# An antibody Fv against a Paraburkholderia terrae SGNH/GDSL hydrolase

The binder covers a mostly helical surface of an SGNH/GDSL hydrolase family protein from Paraburkholderia terrae. The patch mixes charged and hydrophobic side chains and is bordered by strands carrying positive charges. All structures and binding outcomes here are computed rather than measured, and may be mistaken.

Target sequence: MRSEFRVLFVGNSYTTRNDMPTMLARLLEAGIPDMQVKVDVLAFGGASLAAHWNRGEVQKRLAAQKWNAVVLQDQSTRPLRALKSMQEHVRRFVDEIQISGAKPYLYMTWARKNDPASQANIVTAFQGLAKVTGARVIPVGLA

Starting design: VH: EVQLVESGGGLVKPGGSLKLSCAASGFTFSEYLMSWVRQTPEKRLELVAHISSMGSMTYYPDTVKGRFTISRDNAKNTLYLQMSSLKSEDTAMYYCTRTDLGIRAFDYWGQGTTLTVSS VL: DIVMTQSHKFMSTSVGDRVSITCKASQDIEDDLAWYQQRPGQSPKLLIYSASNRFTGVPDRFTGSGSGTDFTFTISSVQAEDLAVYYCQQYDSYPDTFGGGTKLEIK

This is the structural model for those sequences.
Amino acid sequence: MRSEFRVLFVGNSYTTRNDMPTMLARLLEAGIPDMQVKVDVLAFGGASLAAHWNRGEVQKRLAAQKWNAVVLQDQSTRPLRALKSMQEHVRRFVDEIQISGAKPYLYMTWARKNDPASQANIVTAFQGLAKVTGARVIPVGLA
Amino acid sequence: EVQLVESGGGLVKPGGSLKLSCAASGFTFSEYLMSWVRQTPEKRLELVAHISSMGSMTYYPDTVKGRFTISRDNAKNTLYLQMSSLKSEDTAMYYCTRTDLGIRAFDYWGQGTTLTVSS
Amino acid sequence: DIVMTQSHKFMSTSVGDRVSITCKASQDIEDDLAWYQQRPGQSPKLLIYSASNRFTGVPDRFTGSGSGTDFTFTISSVQAEDLAVYYCQQYDSYPDTFGGGTKLEIK
Repeated sequence: MRSEFRVLFVGNSYTTRNDMPTMLARLLEAGIPDMQVKVDVLAFGGASLAAHWNRGEVQKRLAAQKWNAVVLQDQSTRPLRALKSMQEHVRRFVDEIQISGAKPYLYMTWARKNDPASQANIVTAFQGLAKVTGARVIPVGLA
Repeated sequence: EVQLVESGGGLVKPGGSLKLSCAASGFTFSEYLMSWVRQTPEKRLELVAHISSMGSMTYYPDTVKGRFTISRDNAKNTLYLQMSSLKSEDTAMYYCTRTDLGIRAFDYWGQGTTLTVSS
Repeated sequence: DIVMTQSHKFMSTSVGDRVSITCKASQDIEDDLAWYQQRPGQSPKLLIYSASNRFTGVPDRFTGSGSGTDFTFTISSVQAEDLAVYYCQQYDSYPDTFGGGTKLEIK
């Protein structure tokens, strides 16, 4: 009997560029036999989690149907430049996701090409966010 | 010091209504998921409701869904439970509880307020 | 709903003894398991979360272990004030559900 595993990916144009939702679905299906993984994407160009929160569409999607997991991606510079705002919006979304019954995940971003040395600081920022919010980190940025 | 103080319990006839309150202090109320948990006369513990820190998402088990409403006023640091269509099986001690997202369990509990539903 | 089973409703022990209380989940809950203590006339108090992490201020004699479906709560050297009912609770999926409780009696 196949069960459906529904994932909401909240991100920006970077999220959709390399077919990341499809790659994530394949990885999850390989790890969860007899599950069909479906990934829906809610993204717009340059979106931060603060912008997503203010639009209210994530909250609407959480209320409209059941999700097994929600993956949160902030704008790529925010772990280094606006960590406090990122942490507050991650906390707000994780709280909403948990109440909806879904599992919250943080999508770890890459260091930008012009600042590759910052990758260690990005990892530290995401690990700290995971600890205080209870969300798990998807370490795609390390790949 | 974290404090949660419930009030509003009492004796109500079946079909009646009652509103519980929980006054919170000693922490930043708007940063925490809040819940109501009840303990029956048989000493069983049961979830009654969850509400998100910003108040926009709620959860109810089927046993109370449609009859109970959890709400919060973050400006007043107060959690509420509006109960209607009360049944004898709703008789319990009602606890206000807090959840830290990093812990995910009910880390602080109030002293409780008693609801008795009886003819 | 996930059923949490504590097979012993009562356990009798003496001060200084080691005692273990078990809890079984009807499905895999990973480590999303908490233990609460309720002393007579008091509200529940969190002791252990994530199956094995002690909450702030909880004495070292209280430990938790297990994952998946089988969980154990241990008091390494029972004290008189440990007279209480102990509840397990899963928070892996809603609704959160509690075990029926195990009453620890001190001889």

Numbering runs sequentially along each chain. Initially, the heavy chain lies across the target helix spanning Arg91 to Ser100, while acidic light-chain residues pair with target Lys103 and Arg136.

## 1. Heavy-chain positions 100 and 102

After heavy-chain aspartate 100 to glutamate and glycine 102 to threonine, the binder is predicted to lose affinity relative to the starting design. Both originals only graze the target. Glu100 gains a salt bridge to target Arg91, and Thr102 rests against target Val132 and Thr133. However, Arg91 loses its packing with heavy-chain Glu31 and its hydrogen bond with heavy-chain Ser53, a trade that may explain why the pair is dropped.

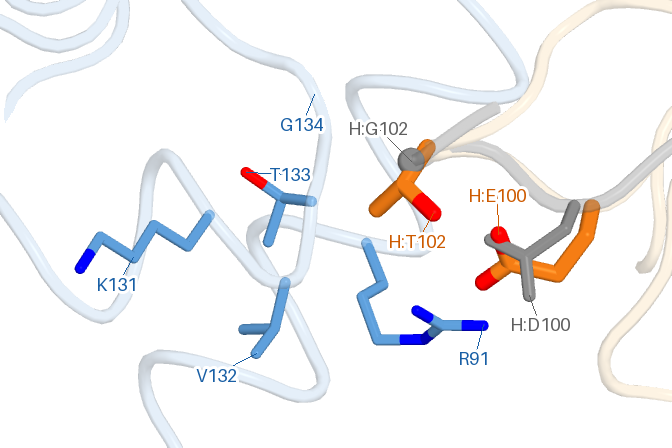
Heavy-chain aspartate 100 to glutamate and glycine 102 to threonine near target Arg91, Val132 and Thr133, with old side chains gray, new ones orange and target residues blue. Throughout, dashed lines are the polar contacts of just the one model drawn; some don't hold up in repeat predictions, and the text doesn't count them.

## 2. Heavy-chain position 57

Taken on its own, heavy-chain methionine 57 to isoleucine appears to disfavor predicted binding strongly. In CDR-H2, methionine lies against target Glu96, Ile99 and Ser100, whereas the variant cannot be placed reliably. A shorter, branched side chain may be unable to follow the helix surface as flexible methionine does. Met57 stays.

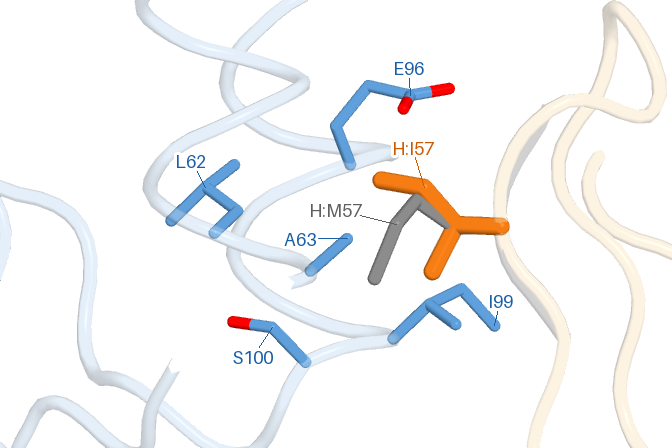
Heavy-chain methionine 57 to isoleucine, laid onto the earlier pose near target Glu96, Ile99 and Ser100.

## 3. Heavy-chain positions 52 and 53

With heavy-chain serine 52 to alanine and serine 53 to aspartate, the binder is expected to be far looser. Ser52 hydrogen-bonds to target Glu96, and Ser53 to target Arg91 and Asp95. No dependable complex emerges for the variant. Alanine removes a hydroxyl and aspartate brings negative charge toward Asp95, so either could be responsible. Both serines remain.

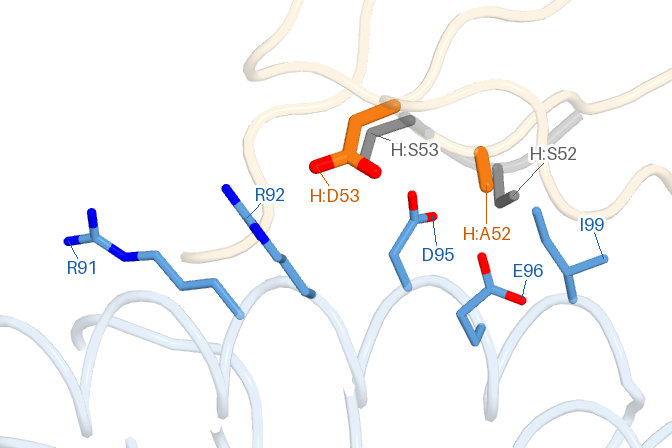
Heavy-chain serine 52 to alanine and serine 53 to aspartate near target Arg91, Asp95 and Glu96.

## 4. Heavy-chain position 33 and light-chain position 92

After heavy-chain leucine 33 to phenylalanine and light-chain aspartate 92 to serine, modelled affinity falls sharply. Leu33 contacts target Ile99, and Asp92 forms a salt bridge with target Lys103. The variant's binding mode is unresolved. The ring may crowd the helix, and serine cannot supply the charge. Neither substitution is kept.

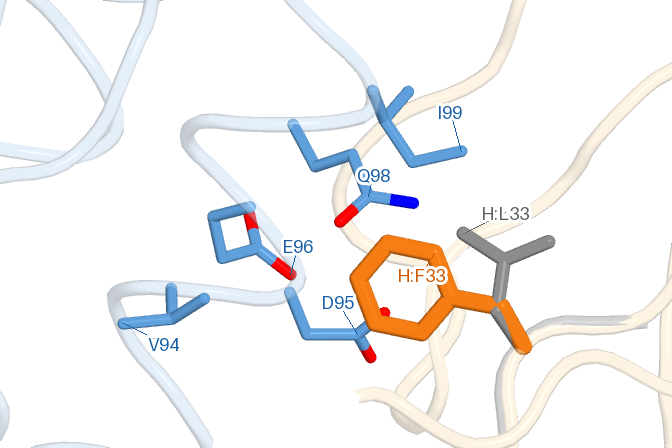
Heavy-chain leucine 33 to phenylalanine, laid onto the earlier pose near target Asp95, Gln98 and Ile99.

## 5. Heavy-chain positions 53 and 104

Together, heavy-chain serine 53 to lysine and arginine 104 to tyrosine appear strongly unfavorable for predicted binding, leaving no trustworthy pose. Tyrosine removes a positive charge close to target Lys103, but lysine replaces the compact serine bonded to target Arg91 and Asp95. Either new side chain might fit poorly, and the starting design stands.

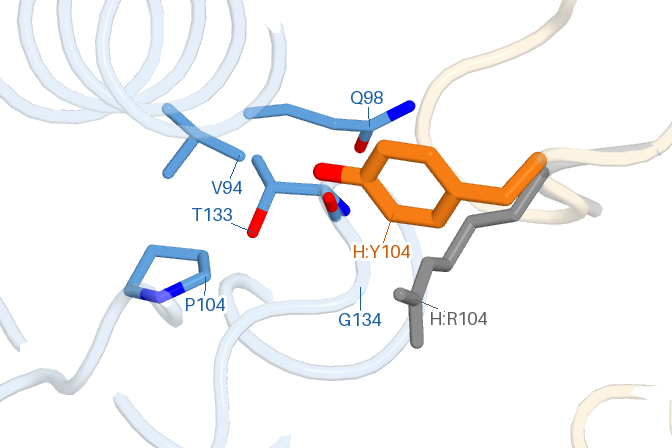
Heavy-chain arginine 104 to tyrosine, laid onto the earlier pose near target Gln98, Thr133 and Gly134.

## 6. Light-chain position 94

With light-chain tyrosine 94 to asparagine, the binder is expected to be tighter, making this the best design so far. In CDR-L3, tyrosine leans on target Gln98 and Ile99 and hydrogen-bonds to the Gln98 backbone. Asparagine gives up that packing and bonds to the Ile99 backbone instead. A small amide may suit the exposed backbone near the helix end better than a bulky ring.

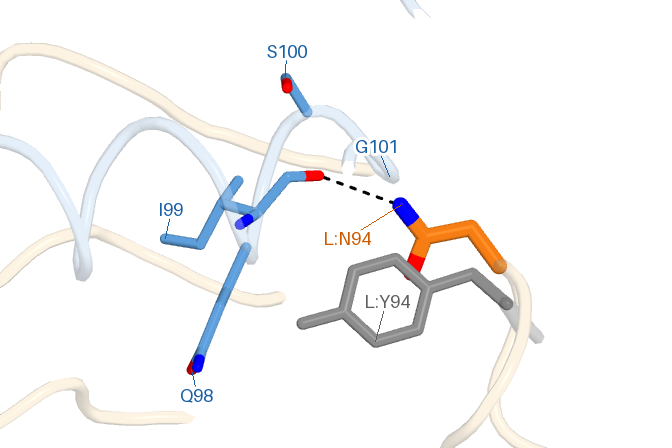
Light-chain tyrosine 94 to asparagine near target Gln98 and Ile99.

## 7. Heavy-chain position 101

After heavy-chain leucine 101 to methionine, predicted affinity roughly matches the best design so far. This CDR-H3 leucine touches target Arg91, Val94, Asp95 and Thr133, while methionine touches Asp95 and Gln98. Exchanging one hydrophobic side chain for another seems to shift contacts without a net benefit, and leucine stays.

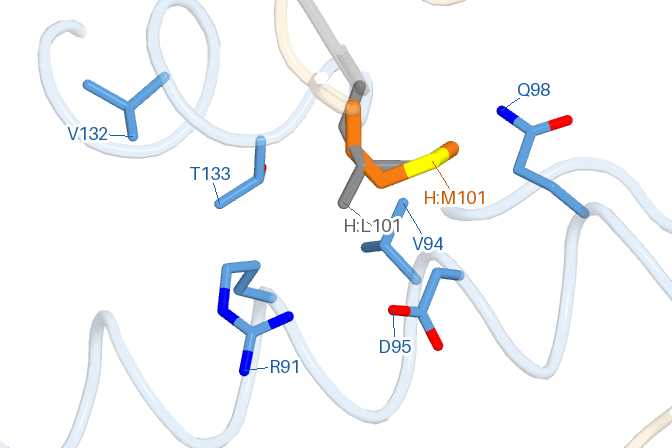
Heavy-chain leucine 101 to methionine near target Arg91, Val94, Asp95, Gln98 and Thr133.

## 8. Heavy-chain positions 33 and 101

Combined, heavy-chain leucine 33 to glutamine and leucine 101 to methionine appear to favor predicted binding, and both are carried forward. Gln33 keeps the contact with target Ile99 and adds hydrogen bonds to target Asp95 and Gln98. Met101 covers leucine's former partners plus Gln98, to which its backbone also bonds. Heavy-chain Glu31 loses its contacts with target Arg91 but escapes the like charge of target Glu88.

Since methionine alone is neutral, glutamine probably drives the gain by satisfying polar groups beside Ile99, though it may need methionine's help.

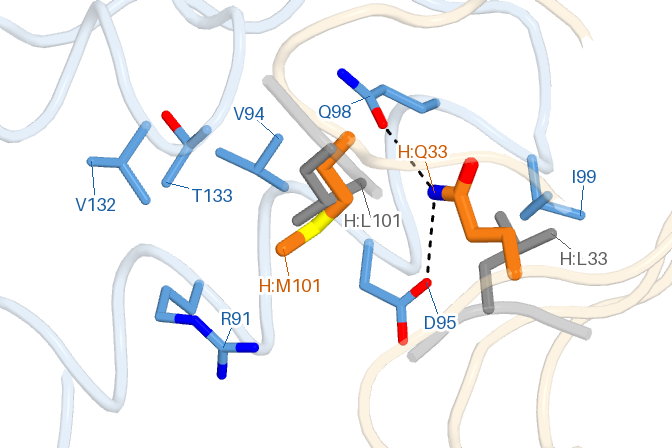
Heavy-chain leucine 33 to glutamine and leucine 101 to methionine near target Asp95, Gln98 and Ile99.

## 9. Heavy-chain positions 33 and 53

With heavy-chain glutamine 33 to asparagine and serine 53 to asparagine, the binder is expected to be much looser than the best design so far. Both originals hydrogen-bond to target Asp95, and the variant has no convincing placement. Asparagine may be too short at 33 or too large at 53. The pair is discarded.

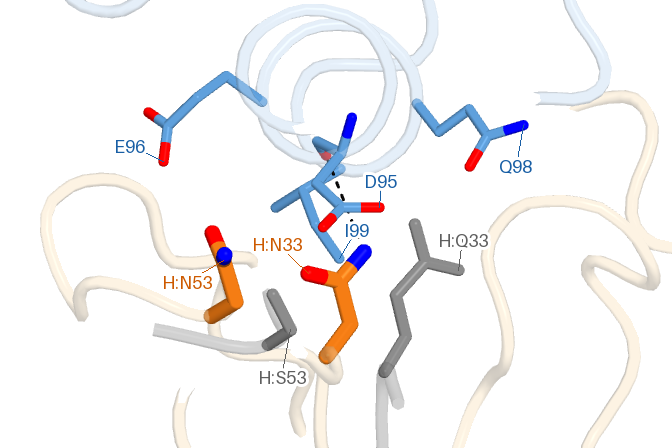
Heavy-chain glutamine 33 to asparagine and serine 53 to asparagine near target Asp95, Glu96 and Gln98.

## 10. Heavy-chain position 101 and light-chain position 32

After heavy-chain methionine 101 to leucine and light-chain aspartate 32 to glutamate, computed affinity declines. Leucine loses the contacts with target Val94 and Gln98, including the backbone hydrogen bond. Glu32 keeps the salt bridge to target Lys103 and also reaches Arg136, while heavy-chain Gln33 gains a bond to the target Asp95 backbone. These additions evidently do not compensate, but the loss cannot be assigned to either substitution. Both are set aside.

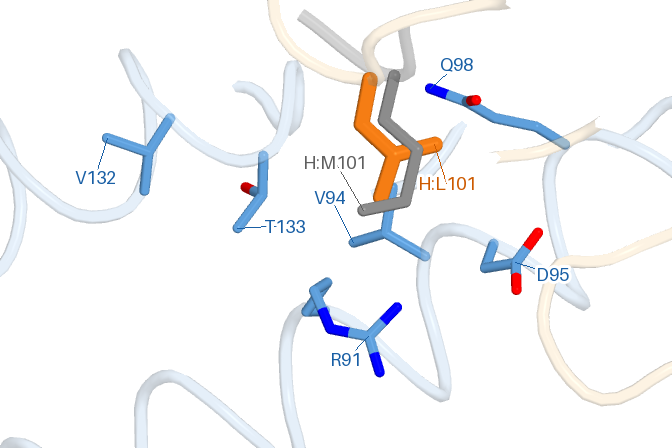
Heavy-chain methionine 101 to leucine near target Val94, Gln98 and Thr133.

## 11. Heavy-chain positions 50 and 104

Taken together, heavy-chain histidine 50 to proline and arginine 104 to glutamine appear to strengthen predicted binding, and both join the best design so far. Proline retains histidine's contact with target Ile99. Arg104 touches target Gln98 but sits near the positive Lys103, whereas neutral Gln104 only brushes target Gly134.

Heavy-chain Glu31 and Ser53 regain hydrogen bonds to target Arg91, although Glu31 again nears target Glu88 and heavy-chain Met101 loses its backbone bond to Gln98. Relief of charge repulsion is a plausible explanation, but neither substitution is tested alone.

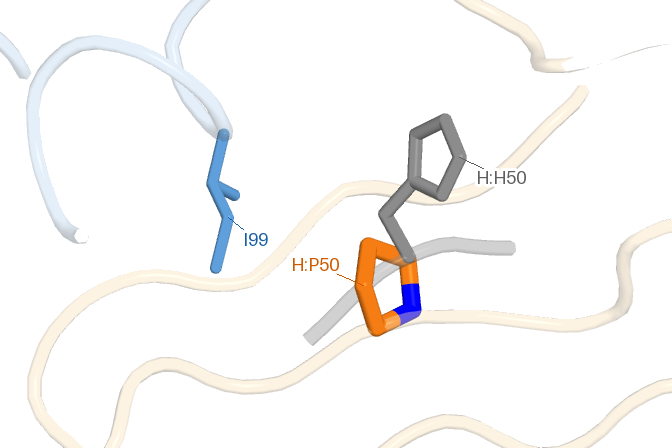
Heavy-chain histidine 50 to proline beside target Ile99.

## 12. Light-chain position 31

With light-chain aspartate 31 to asparagine, the binder is expected to be on par with the best design so far. Neither residue makes lasting contact with the target, which probably explains why this CDR-L1 charge matters little. Asp31 is retained.

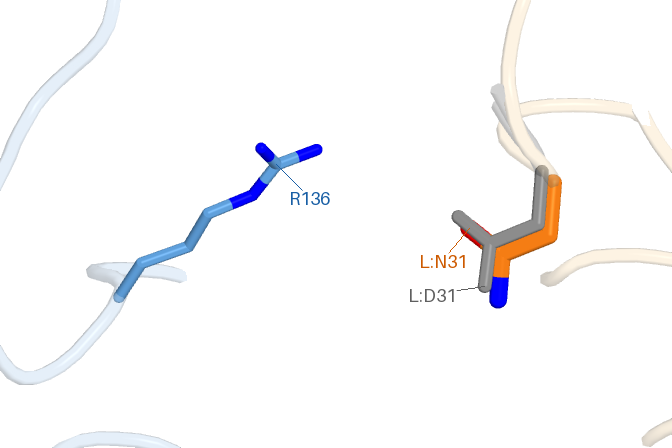
Light-chain aspartate 31 to asparagine, shown with target Arg136.

## 13. Heavy-chain position 101

After heavy-chain methionine 101 to serine, predicted affinity is about unchanged. Methionine's broad packing gives way to hydrogen bonds from the serine backbone to target Gln98 and from its hydroxyl to the target Thr133 backbone. Heavy-chain Glu31 settles against target Arg91, and Gln33 and Ser52 against target Asp95, while heavy-chain Ser53 and Gly102 lose backbone bonds to Asp95 and Val132, respectively. Gains and losses seem to cancel, and Met101 stays.

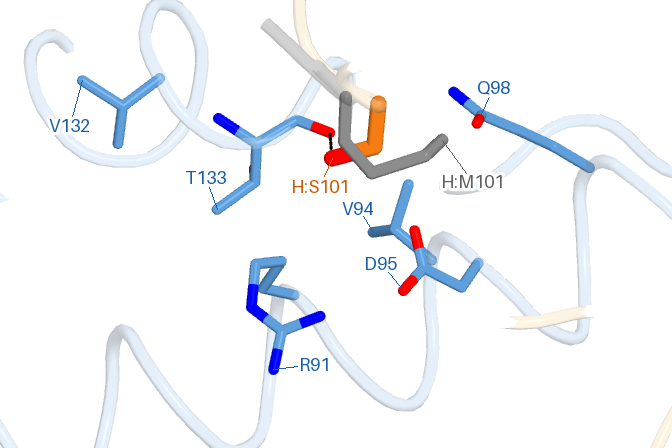
Heavy-chain methionine 101 to serine near target Val94, Gln98 and Thr133.

## 14. Heavy-chain position 52 and light-chain position 92

Jointly, heavy-chain serine 52 to arginine and light-chain aspartate 92 to glycine appear to weaken predicted binding greatly. Ser52 bonds to target Glu96, and Asp92 holds target Lys103 through both its charge and its backbone. The variant yields no credible pose. Arginine complements Glu96 in charge but may not fit, and glycine forfeits the salt bridge. Neither is adopted.

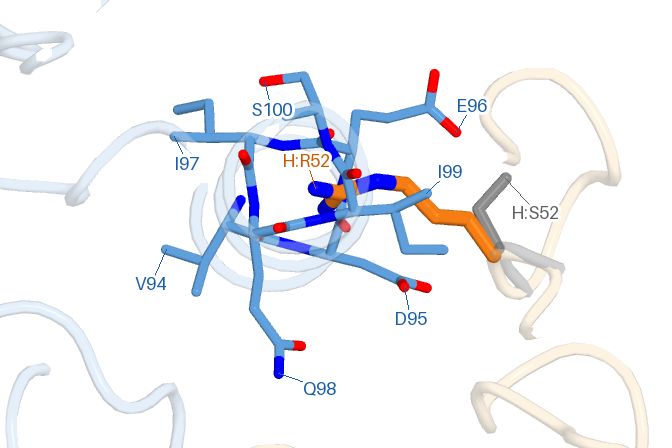
Heavy-chain serine 52 to arginine, laid onto the earlier pose near target Asp95, Glu96 and Ile99.

## 15. Heavy-chain positions 52 and 59

With heavy-chain serine 52 to glycine and tyrosine 59 to phenylalanine, the binder is expected to be looser. Glycine loses the hydrogen bond to target Glu96 and only skims Asp95 and Ile99, while either ring at 59 scarcely meets Ile99. Heavy-chain Pro50 also loses its packing with Ile99, and Met101 with target Arg91. The missing serine hydroxyl is a plausible but unisolated cause, and both originals stay.

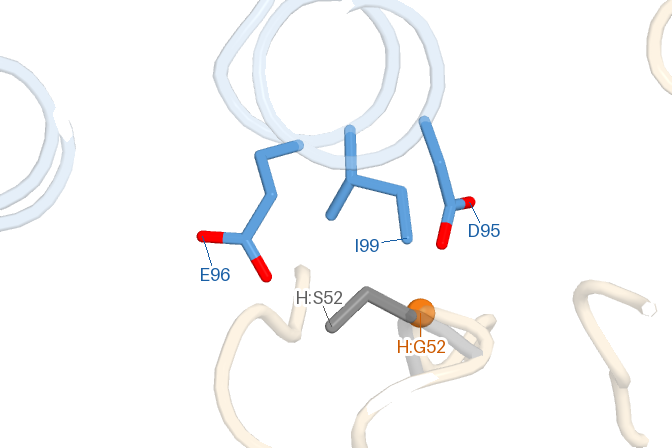
Heavy-chain serine 52 to glycine near target Asp95, Glu96 and Ile99.

## What the predictions favor on this target

The best design overall comes from step 11 and carries heavy-chain Gln33, Pro50, Met101 and Gln104 with light-chain Asn94. It is predicted to bind far better than the start, through a confidently modelled interface.

Final design: VH: EVQLVESGGGLVKPGGSLKLSCAASGFTFSEYQMSWVRQTPEKRLELVAPISSMGSMTYYPDTVKGRFTISRDNAKNTLYLQMSSLKSEDTAMYYCTRTDMGIQAFDYWGQGTTLTVSS VL: DIVMTQSHKFMSTSVGDRVSITCKASQDIEDDLAWYQQRPGQSPKLLIYSASNRFTGVPDRFTGSGSGTDFTFTISSVQAEDLAVYYCQQYDSNPDTFGGGTKLEIK

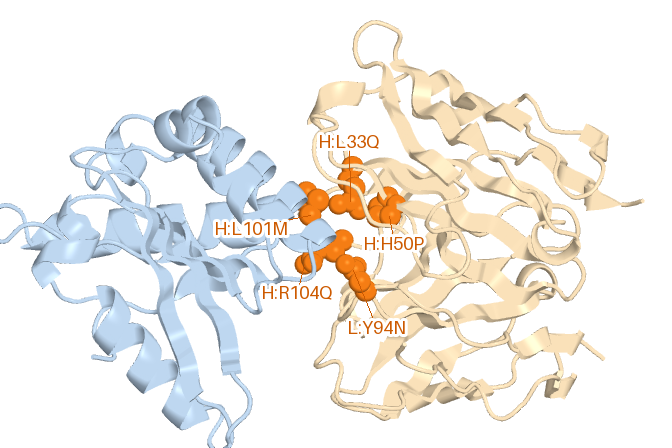
The whole final complex, with the target pale blue, the binder pale orange and side chains that differ from the start as orange spheres.

The predictions favor well-fitted polar groups along the target helix: heavy-chain serines at 52, 53 and 56 for Arg91, Asp95 and Glu96, glutamine at 33 for Asp95 and Gln98, and light-chain asparagine at 94 for the Ile99 backbone. Heavy-chain Pro50 and flexible Met57 cover target Ile99, while Met54 rests on target Trp53 and Arg92. Heavy-chain 101 is more tolerant, with methionine and serine faring alike.

At the basic edge, the favored design keeps light-chain Glu30, Asp32 and Asp92 opposite target Arg136 and Lys103, with neutral glutamine at heavy-chain 104. The predictions argue against isoleucine at heavy-chain 57 and, on evidence from paired substitutions only, against replacing heavy-chain Ser52, Ser53 or light-chain Asp92. Avoid chasing extra salt bridges at the cost of existing packing and hydrogen bonds.